Q: What is the target, and where is its site?

A: It is a fungal protein containing a DUF423 domain, and the sequence may cover just one domain. The site is mostly helical, mixing hydrophobic side chains and glycines with some polar and charged residues. All structures and effects here come from computation, not experiment.

Q: The target sequence is: MDLSKVPAWRYGCILGASGVFLGAYGAHGLAKLVNNDAVKLANWRTAYQFQFFAALTLLAIGLGHEKLRRPQLASNLVLAGAIGFSGSIYALTLKPKLGRYIGPVTPLGGLSMAAGFLTMLL

The starting binder, a nanobody, is: QVQLQESGGGLVQPGGSLRLSCAASGRIFFTLAASWFRQAPGKEREFVATADSPGGLLFYADSVQGRFTVSRDNAKNTVYLQMNSLKPEDTAVYYCAIFGLDSAFSLGLYWGQGTQVTVSS

Predicted complex (target, then binder):
Amino acid sequence: MDLSKVPAWRYGCILGASGVFLGAYGAHGLAKLVNNDAVKLANWRTAYQFQFFAALTLLAIGLGHEKLRRPQLASNLVLAGAIGFSGSIYALTLKPKLGRYIGPVTPLGGLSMAAGFLTMLL
Amino acid sequence: QVQLQESGGGLVQPGGSLRLSCAASGRIFFTLAASWFRQAPGKEREFVATADSPGGLLFYADSVQGRFTVSRDNAKNTVYLQMNSLKPEDTAVYYCAIFGLDSAFSLGLYWGQGTQVTVSS
Repeated sequence: MDLSKVPAWRYGCILGASGVFLGAYGAHGLAKLVNNDAVKLANWRTAYQFQFFAALTLLAIGLGHEKLRRPQLASNLVLAGAIGFSGSIYALTLKPKLGRYIGPVTPLGGLSMAAGFLTMLL
Repeated sequence: QVQLQESGGGLVQPGGSLRLSCAASGRIFFTLAASWFRQAPGKEREFVATADSPGGLLFYADSVQGRFTVSRDNAKNTVYLQMNSLKPEDTAVYYCAIFGLDSAFSLGLYWGQGTQVTVSS
């Protein structure tokens, strides 16, 4: 079976690789941009950590998709949740004014990730 | 129903400090976001600060960054806003907002009644 054609596997690889680059930026470049703001640095770290959690989960869904009742739903919820959670944190760290428009996206993204896990249980 | 009660507002001189509290009554199963907004007379309500879950995320408006600190005590269902180095432009009615799941797993956004903060010399 060619895993490179499995959507969840592809999304997991993309999120994992991009998470490494975003984590490297957080460790080396971000401090200058945010003037060493400890809160913004911690938020960024949380964002790429949860991106890695989602990446690993998507890889696992890709490997086990034939054994899941709703593999596409699970992967969609985890992916959308990670984009919403981690993506909104990255955006808000770089442009705080966006908070007026994307405030609820972060917690809804987290909830979507949780729902993705529960889908695989039920 | 969930009801929010703000306290700690008042009159303070520029450069002074205040600590606002927002106590939730009722059954909140899980708080997704605990936020503060403010509204000055004749102006639209604006975002001040939020403490989001999961991960202990904190976000602040540019105008209060470094001066205000949001926190929450989940055991007491209480959200705090520590306001330091207050300026006259911080004068407003401050509102607490909680976005969360109640015990029936219903997603809701709850607002407090507001507390007045006046910064004047």

How do we follow the changes?

A: Numbering is sequential along each chain, not by an antibody scheme. Each step makes replacements in the binder and is compared with the parent, the best design so far. The starting design has no reliable pose, so it has no contacts to assign.

Q: Are proline 54 to isoleucine and phenylalanine 59 to isoleucine, both in CDR2, bad news for binding?

A: Yes, predicted binding suffers. No dependable pose emerges, so contacts cannot say why.

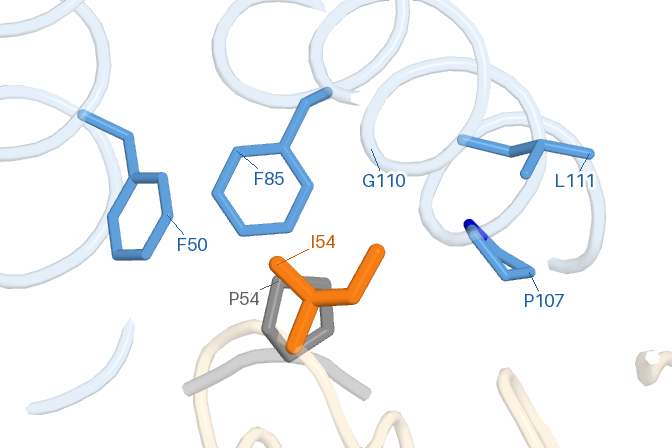
Proline 54 to isoleucine near target Phe85 and Leu111, with the old side chain gray, the new one orange and target residues blue. Each close-up shows one of several predicted models, with close polar atoms joined by dashes; the text goes by what most predictions agree on, which may be fewer bonds.

Q: Would aspartate 52 to tyrosine, also in CDR2, with phenylalanine 59 to isoleucine help or hurt?

A: They hurt in the prediction. The binder's placement stays uncertain, and the starting design remains the parent.

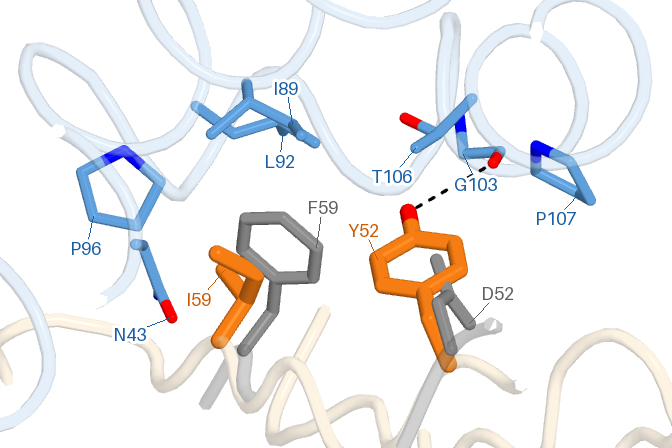
Aspartate 52 to tyrosine and phenylalanine 59 to isoleucine, with target Leu92, Gly103 and Pro107.

Q: Do proline 54 to arginine and leucine 57 to valine in CDR2, plus phenylalanine 99 to glutamine in CDR3, favour or disfavour binding?

A: They are predicted to disfavour it, again with no interface to interpret.

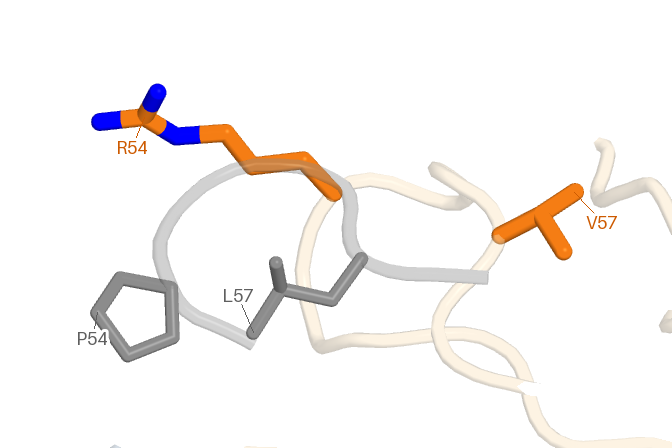
Leucine 57 to valine and proline 54 to arginine, with no target residue close enough to draw.

Q: How would you rate serine 53 to tryptophan, glycine 56 to threonine and leucine 58 to isoleucine, all in CDR2?

A: The set hurts computed binding. The pose is unresolved, and no single replacement can be blamed.

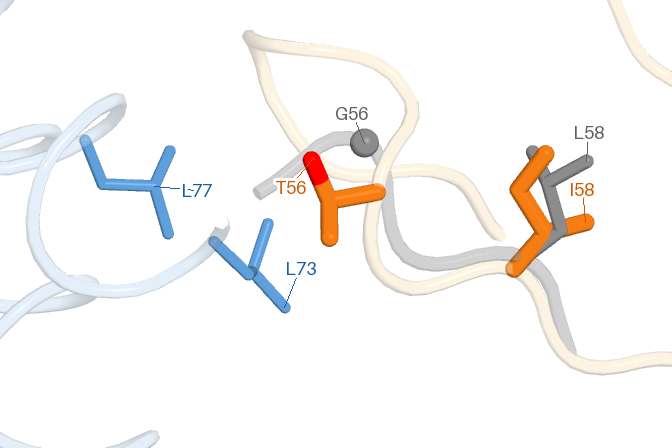
Leucine 58 to isoleucine and glycine 56 to threonine, with target Leu73 and Leu77.

Q: Would leucine 57 to serine, phenylalanine 59 to leucine and phenylalanine 99 to valine make the binder better or worse?

A: Worse, as modelled. It still finds no convincing position.

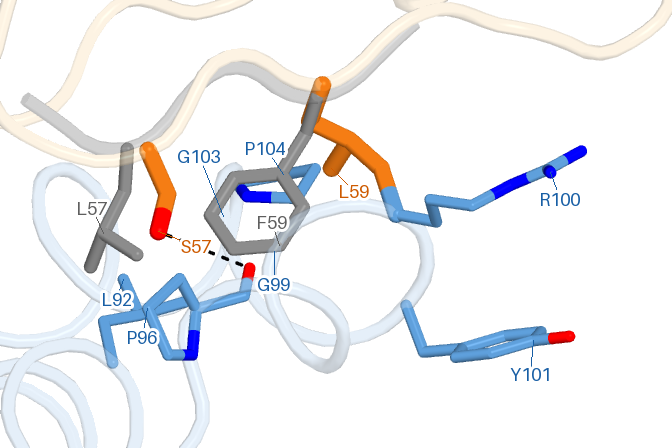
Leucine 57 to serine and phenylalanine 59 to leucine, with target Leu92, Pro96 and Arg100.

Q: Is pairing aspartate 52 to tyrosine with proline 54 to isoleucine bad news?

A: No, predicted binding rises greatly, and this becomes the parent. A clear pose appears. Binder Tyr52 hydrogen-bonds to the backbone of target Gly103 and lies against Gly103, Thr106 and Pro107. Binder Ile54 meets target Phe85, Gly110 and Leu111.

Glycine leaves a helix surface exposed, which plausibly suits a flat ring or branched hydrocarbon. Neither replacement worked when paired with Ile59 instead, so the two may need each other.

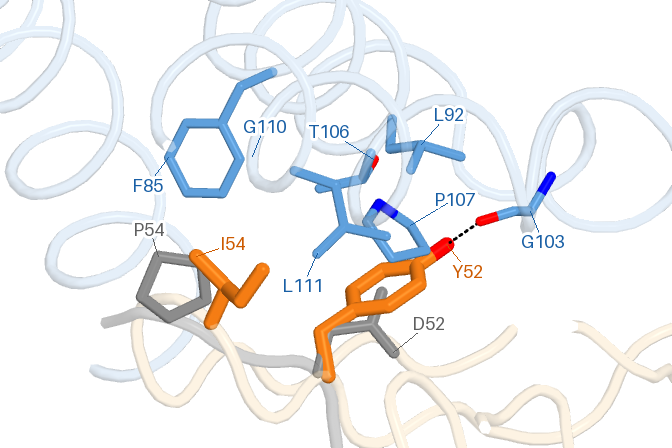
Aspartate 52 to tyrosine and proline 54 to isoleucine, with target Phe85, Gly103, Pro107 and Leu111.

Q: In this parent, CDR1's Leu32 touches target Pro107 and Leu111, while Phe59 touches target Asn43, Ile89 and Leu92. Would leucine 32 to isoleucine with phenylalanine 59 to asparagine help or hurt?

A: They hurt predicted binding badly, and the pose is lost. Asparagine may be too polar for that patch, or isoleucine's branching may fit poorly; this step cannot separate them.

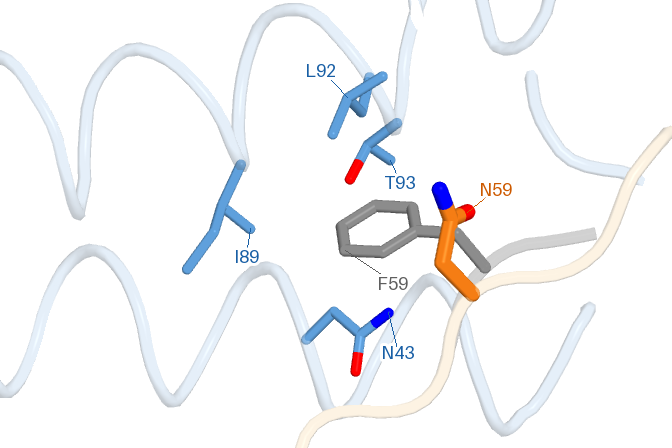
Phenylalanine 59 to asparagine, with target Asn43, Ile89 and Leu92.

Q: With Tyr52 on target Gly103, Thr106 and Pro107, and Phe59 as before, do tyrosine 52 to lysine and phenylalanine 59 to tryptophan favour binding?

A: They strongly disfavour it in the model. Lys52 keeps the hydrogen bond but packs only against target Thr106, while Trp59 meets target Asn43, Leu92 and Thr93. The binder shifts, and its framework loses Glu44's salt bridge to target Arg100, Phe47's contact with target Gly99 and Gln65's hydrogen bond to target Asp37. The missing ring at 52, the extra bulk at 59, or both could be responsible.

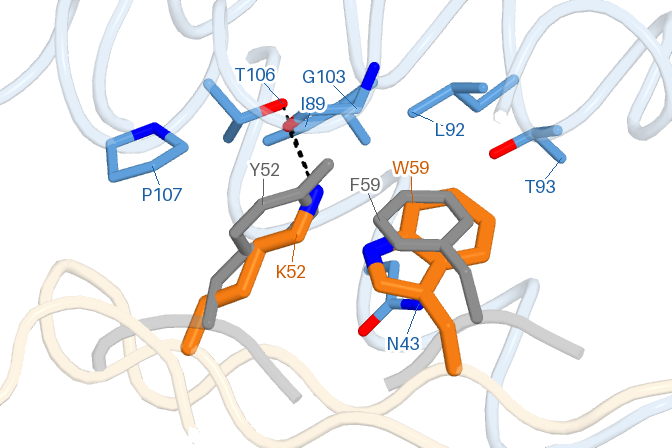
Tyrosine 52 to lysine and phenylalanine 59 to tryptophan, with target Leu92, Gly103 and Thr106.

Q: How does phenylalanine 59 to isoleucine rate alone, given that ring's contacts with target Asn43, Ile89 and Leu92?

A: It helps predicted binding and is carried forward. Ile59 touches only target Leu92, but binder Tyr52 now reaches Leu92 too. The smaller hydrophobic side chain may let the tyrosine settle in, a benefit unavailable in the earlier designs that had no stable pose.

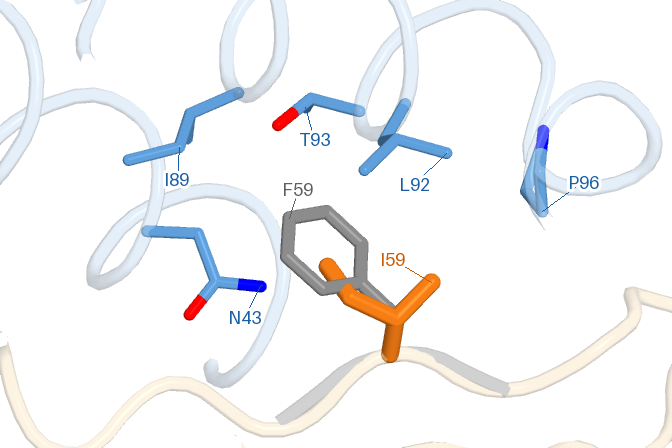
Phenylalanine 59 to isoleucine, with target Asn43, Ile89 and Leu92.

Q: Ile54 rests on target Phe85, Gly110 and Leu111, and Ile59 on target Leu92. Would isoleucine 54 to glutamine and isoleucine 59 to glutamine be better or worse?

A: Much worse, by prediction, with no trustworthy pose left. Burying polar amides against these oily surfaces is probably costly.

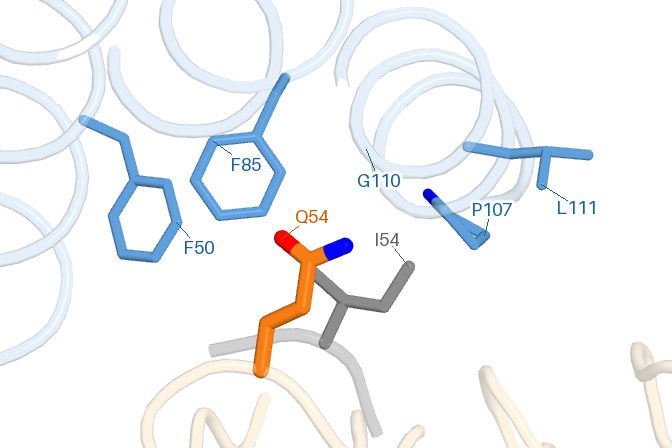
Isoleucine 54 to glutamine, with target Phe50, Phe85 and Leu111.

Q: Phe29 in CDR1 makes no consistent target contact. Is phenylalanine 29 to leucine bad news?

A: No, it is neutral news for predicted binding. Leu29 also stays off the target, and the parent stands.

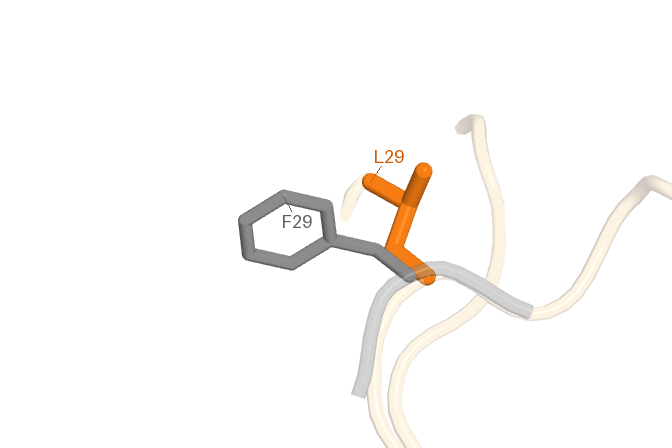
Phenylalanine 29 to leucine, with no target residue close enough to draw.

Q: Leu57 nestles against target Asn43, Thr46, Phe85 and Ile89. Would leucine 57 to proline help or hurt?

A: It hurts modelled binding severely, and the pose dissolves. In this loop as it stands, proline may both remove packing and strain the backbone.

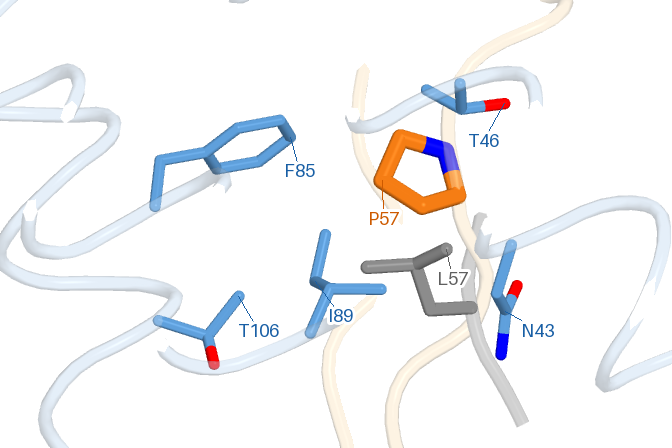
Leucine 57 to proline, with target Asn43, Thr46, Phe85 and Ile89.

Q: Gly100 in CDR3 has no lasting target contact. Does glycine 100 to alanine favour or disfavour binding?

A: It does neither in the prediction. The added methyl finds no regular partner, and it is not kept.

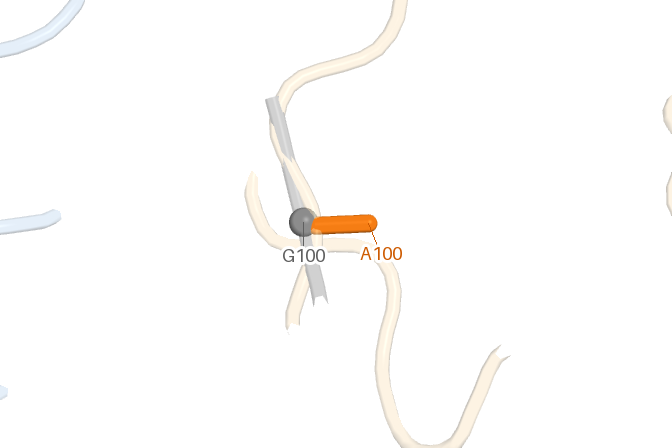
Glycine 100 to alanine, with no target residue close enough to draw.

Q: Back at Leu57, beside target Asn43, Thr46, Phe85 and Ile89, how do you rate leucine 57 to glutamine?

A: It hurts computed binding sharply, leaving no firm pose. Glutamine is near leucine's size, so its polarity beside target Phe85 and Ile89 is the likelier problem.

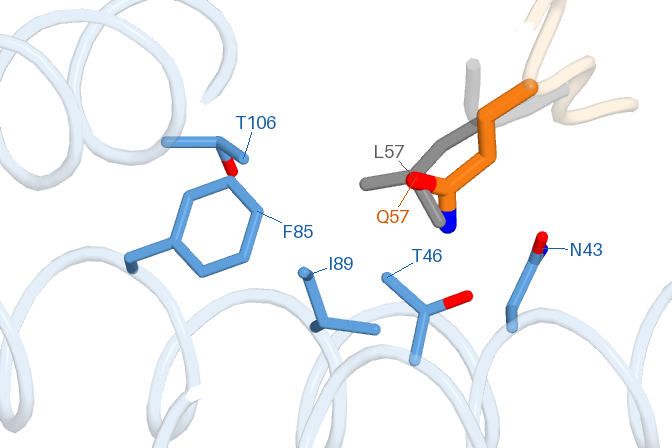
Leucine 57 to glutamine, with target Asn43, Thr46, Phe85 and Ile89.

Q: Leu32 sits on target Pro107 and Leu111, and CDR2's Gly55 grazes target Thr46 and Phe85. Would leucine 32 to phenylalanine with glycine 55 to aspartate be better or worse?

A: Far worse, as predicted, and the placement becomes unreliable. The ring could crowd the helix, or aspartate could force charge into a tight, largely hydrophobic space.

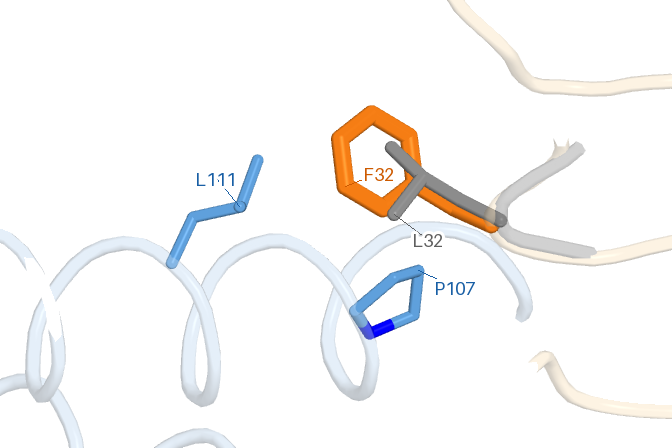
Leucine 32 to phenylalanine, with target Pro107 and Leu111.

Q: Phe29 and Gly56 have no regular target contacts, while Leu57 touches target Asn43, Thr46, Phe85 and Ile89. Are phenylalanine 29 to leucine, glycine 56 to asparagine and leucine 57 to proline together bad news?

A: No, predicted binding rises, making this the parent. Leu29 stays clear, Asn56 brushes target Asn43, and Pro57 rests on target Ile89. Binder Ile54 gains target Phe50, and binder Ile59 gains target Pro96.

Proline alone was very harmful and Leu29 alone neutral, so Asn56 may let the loop accommodate proline and reseat its neighbours. That is an inference, since Asn56 is never tested alone.

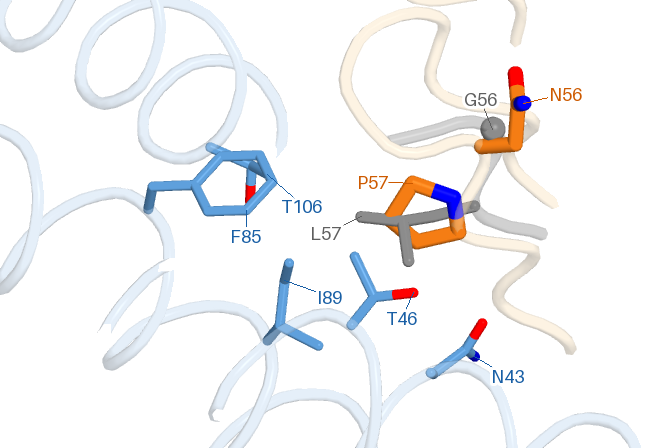
Leucine 57 to proline and glycine 56 to asparagine, with target Asn43, Phe85 and Ile89.

Q: Ala34 in CDR1 has no persistent target contact. Would alanine 34 to glycine help or hurt?

A: Neither, really, in the model. Gly34 makes none either, and the parent keeps alanine.

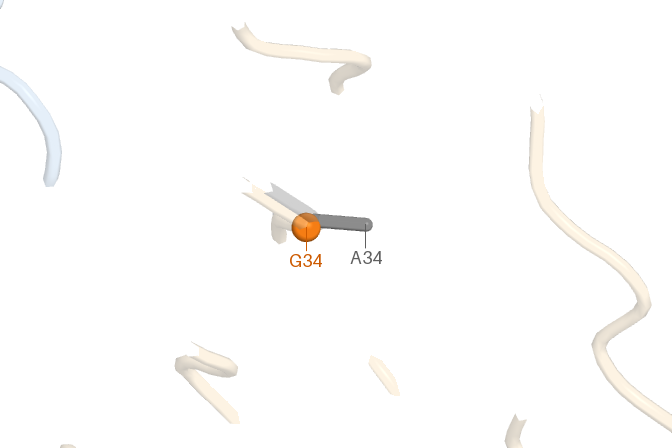
Alanine 34 to glycine, with no target residue close enough to draw.

Q: Tyr52 covers target Leu92, Gly103, Thr106 and Pro107; Gly55 skims target Thr46 and Phe50; Phe99 contacts target Pro104, Pro107 and Leu108. Do tyrosine 52 to glutamine, glycine 55 to tyrosine and phenylalanine 99 to tyrosine favour binding?

A: They heavily disfavour predicted binding, and no credible pose survives. Losing the ring at 52, crowding 55 or burying a hydroxyl at 99 could each contribute.

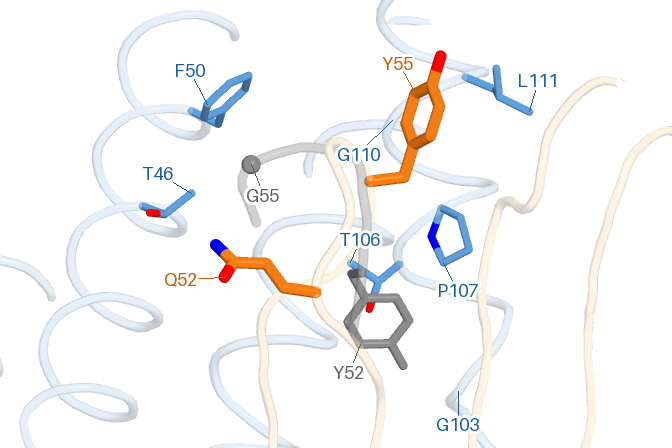
Tyrosine 52 to glutamine and glycine 55 to tyrosine, with target Phe50, Gly103 and Pro107.

Q: Which design comes out best?

A: The one combining Leu29, Tyr52, Ile54, Asn56, Pro57 and Ile59, predicted to bind far better than the start, with a well-defined interface. Its sequence is: QVQLQESGGGLVQPGGSLRLSCAASGRILFTLAASWFRQAPGKEREFVATAYSIGNPLIYADSVQGRFTVSRDNAKNTVYLQMNSLKPEDTAVYYCAIFGLDSAFSLGLYWGQGTQVTVSS

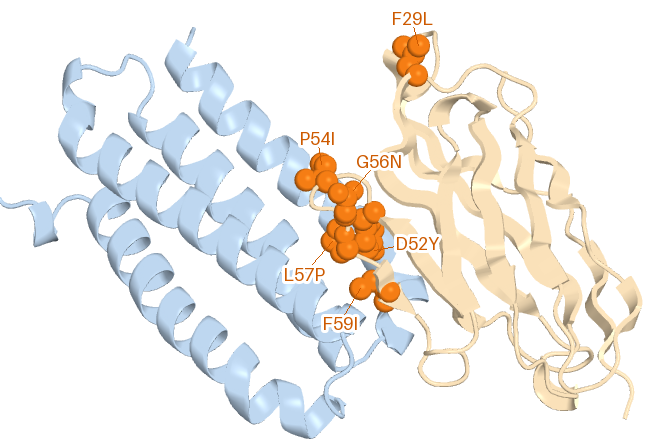
The final complex, with the target pale blue, the binder pale orange and side chains differing from the start as orange spheres.

Q: What does this target want from a binder?

A: The predictions favour a closely fitted, hydrophobic CDR2. That means tyrosine at 52, packing on the target and hydrogen-bonding to its Gly103 backbone; isoleucine at 54 against target Phe50, Phe85 and Gly110; and isoleucine over phenylalanine at 59, beside target Leu92 and Pro96. Position 57 suits leucine, or proline when accompanied by Asn56 and Leu29.

Binder Leu32, Phe99 and Leu107 extend the hydrophobic contact over target Pro104, Pro107, Leu108 and Leu111. The framework adds salt bridges, from Glu44 to target Arg100 and from Asp62 to target Lys40, though these are never varied.

The predictions argue against glutamine at 57, or proline there alone. Less certainly, since they come in combinations, they argue against polar residues at 54 and 59, tryptophan at 59, losing the ring at 52, enlarging Gly55 or replacing Leu32. The single replacements at 29, 34 and 100, away from the target, make little predicted difference.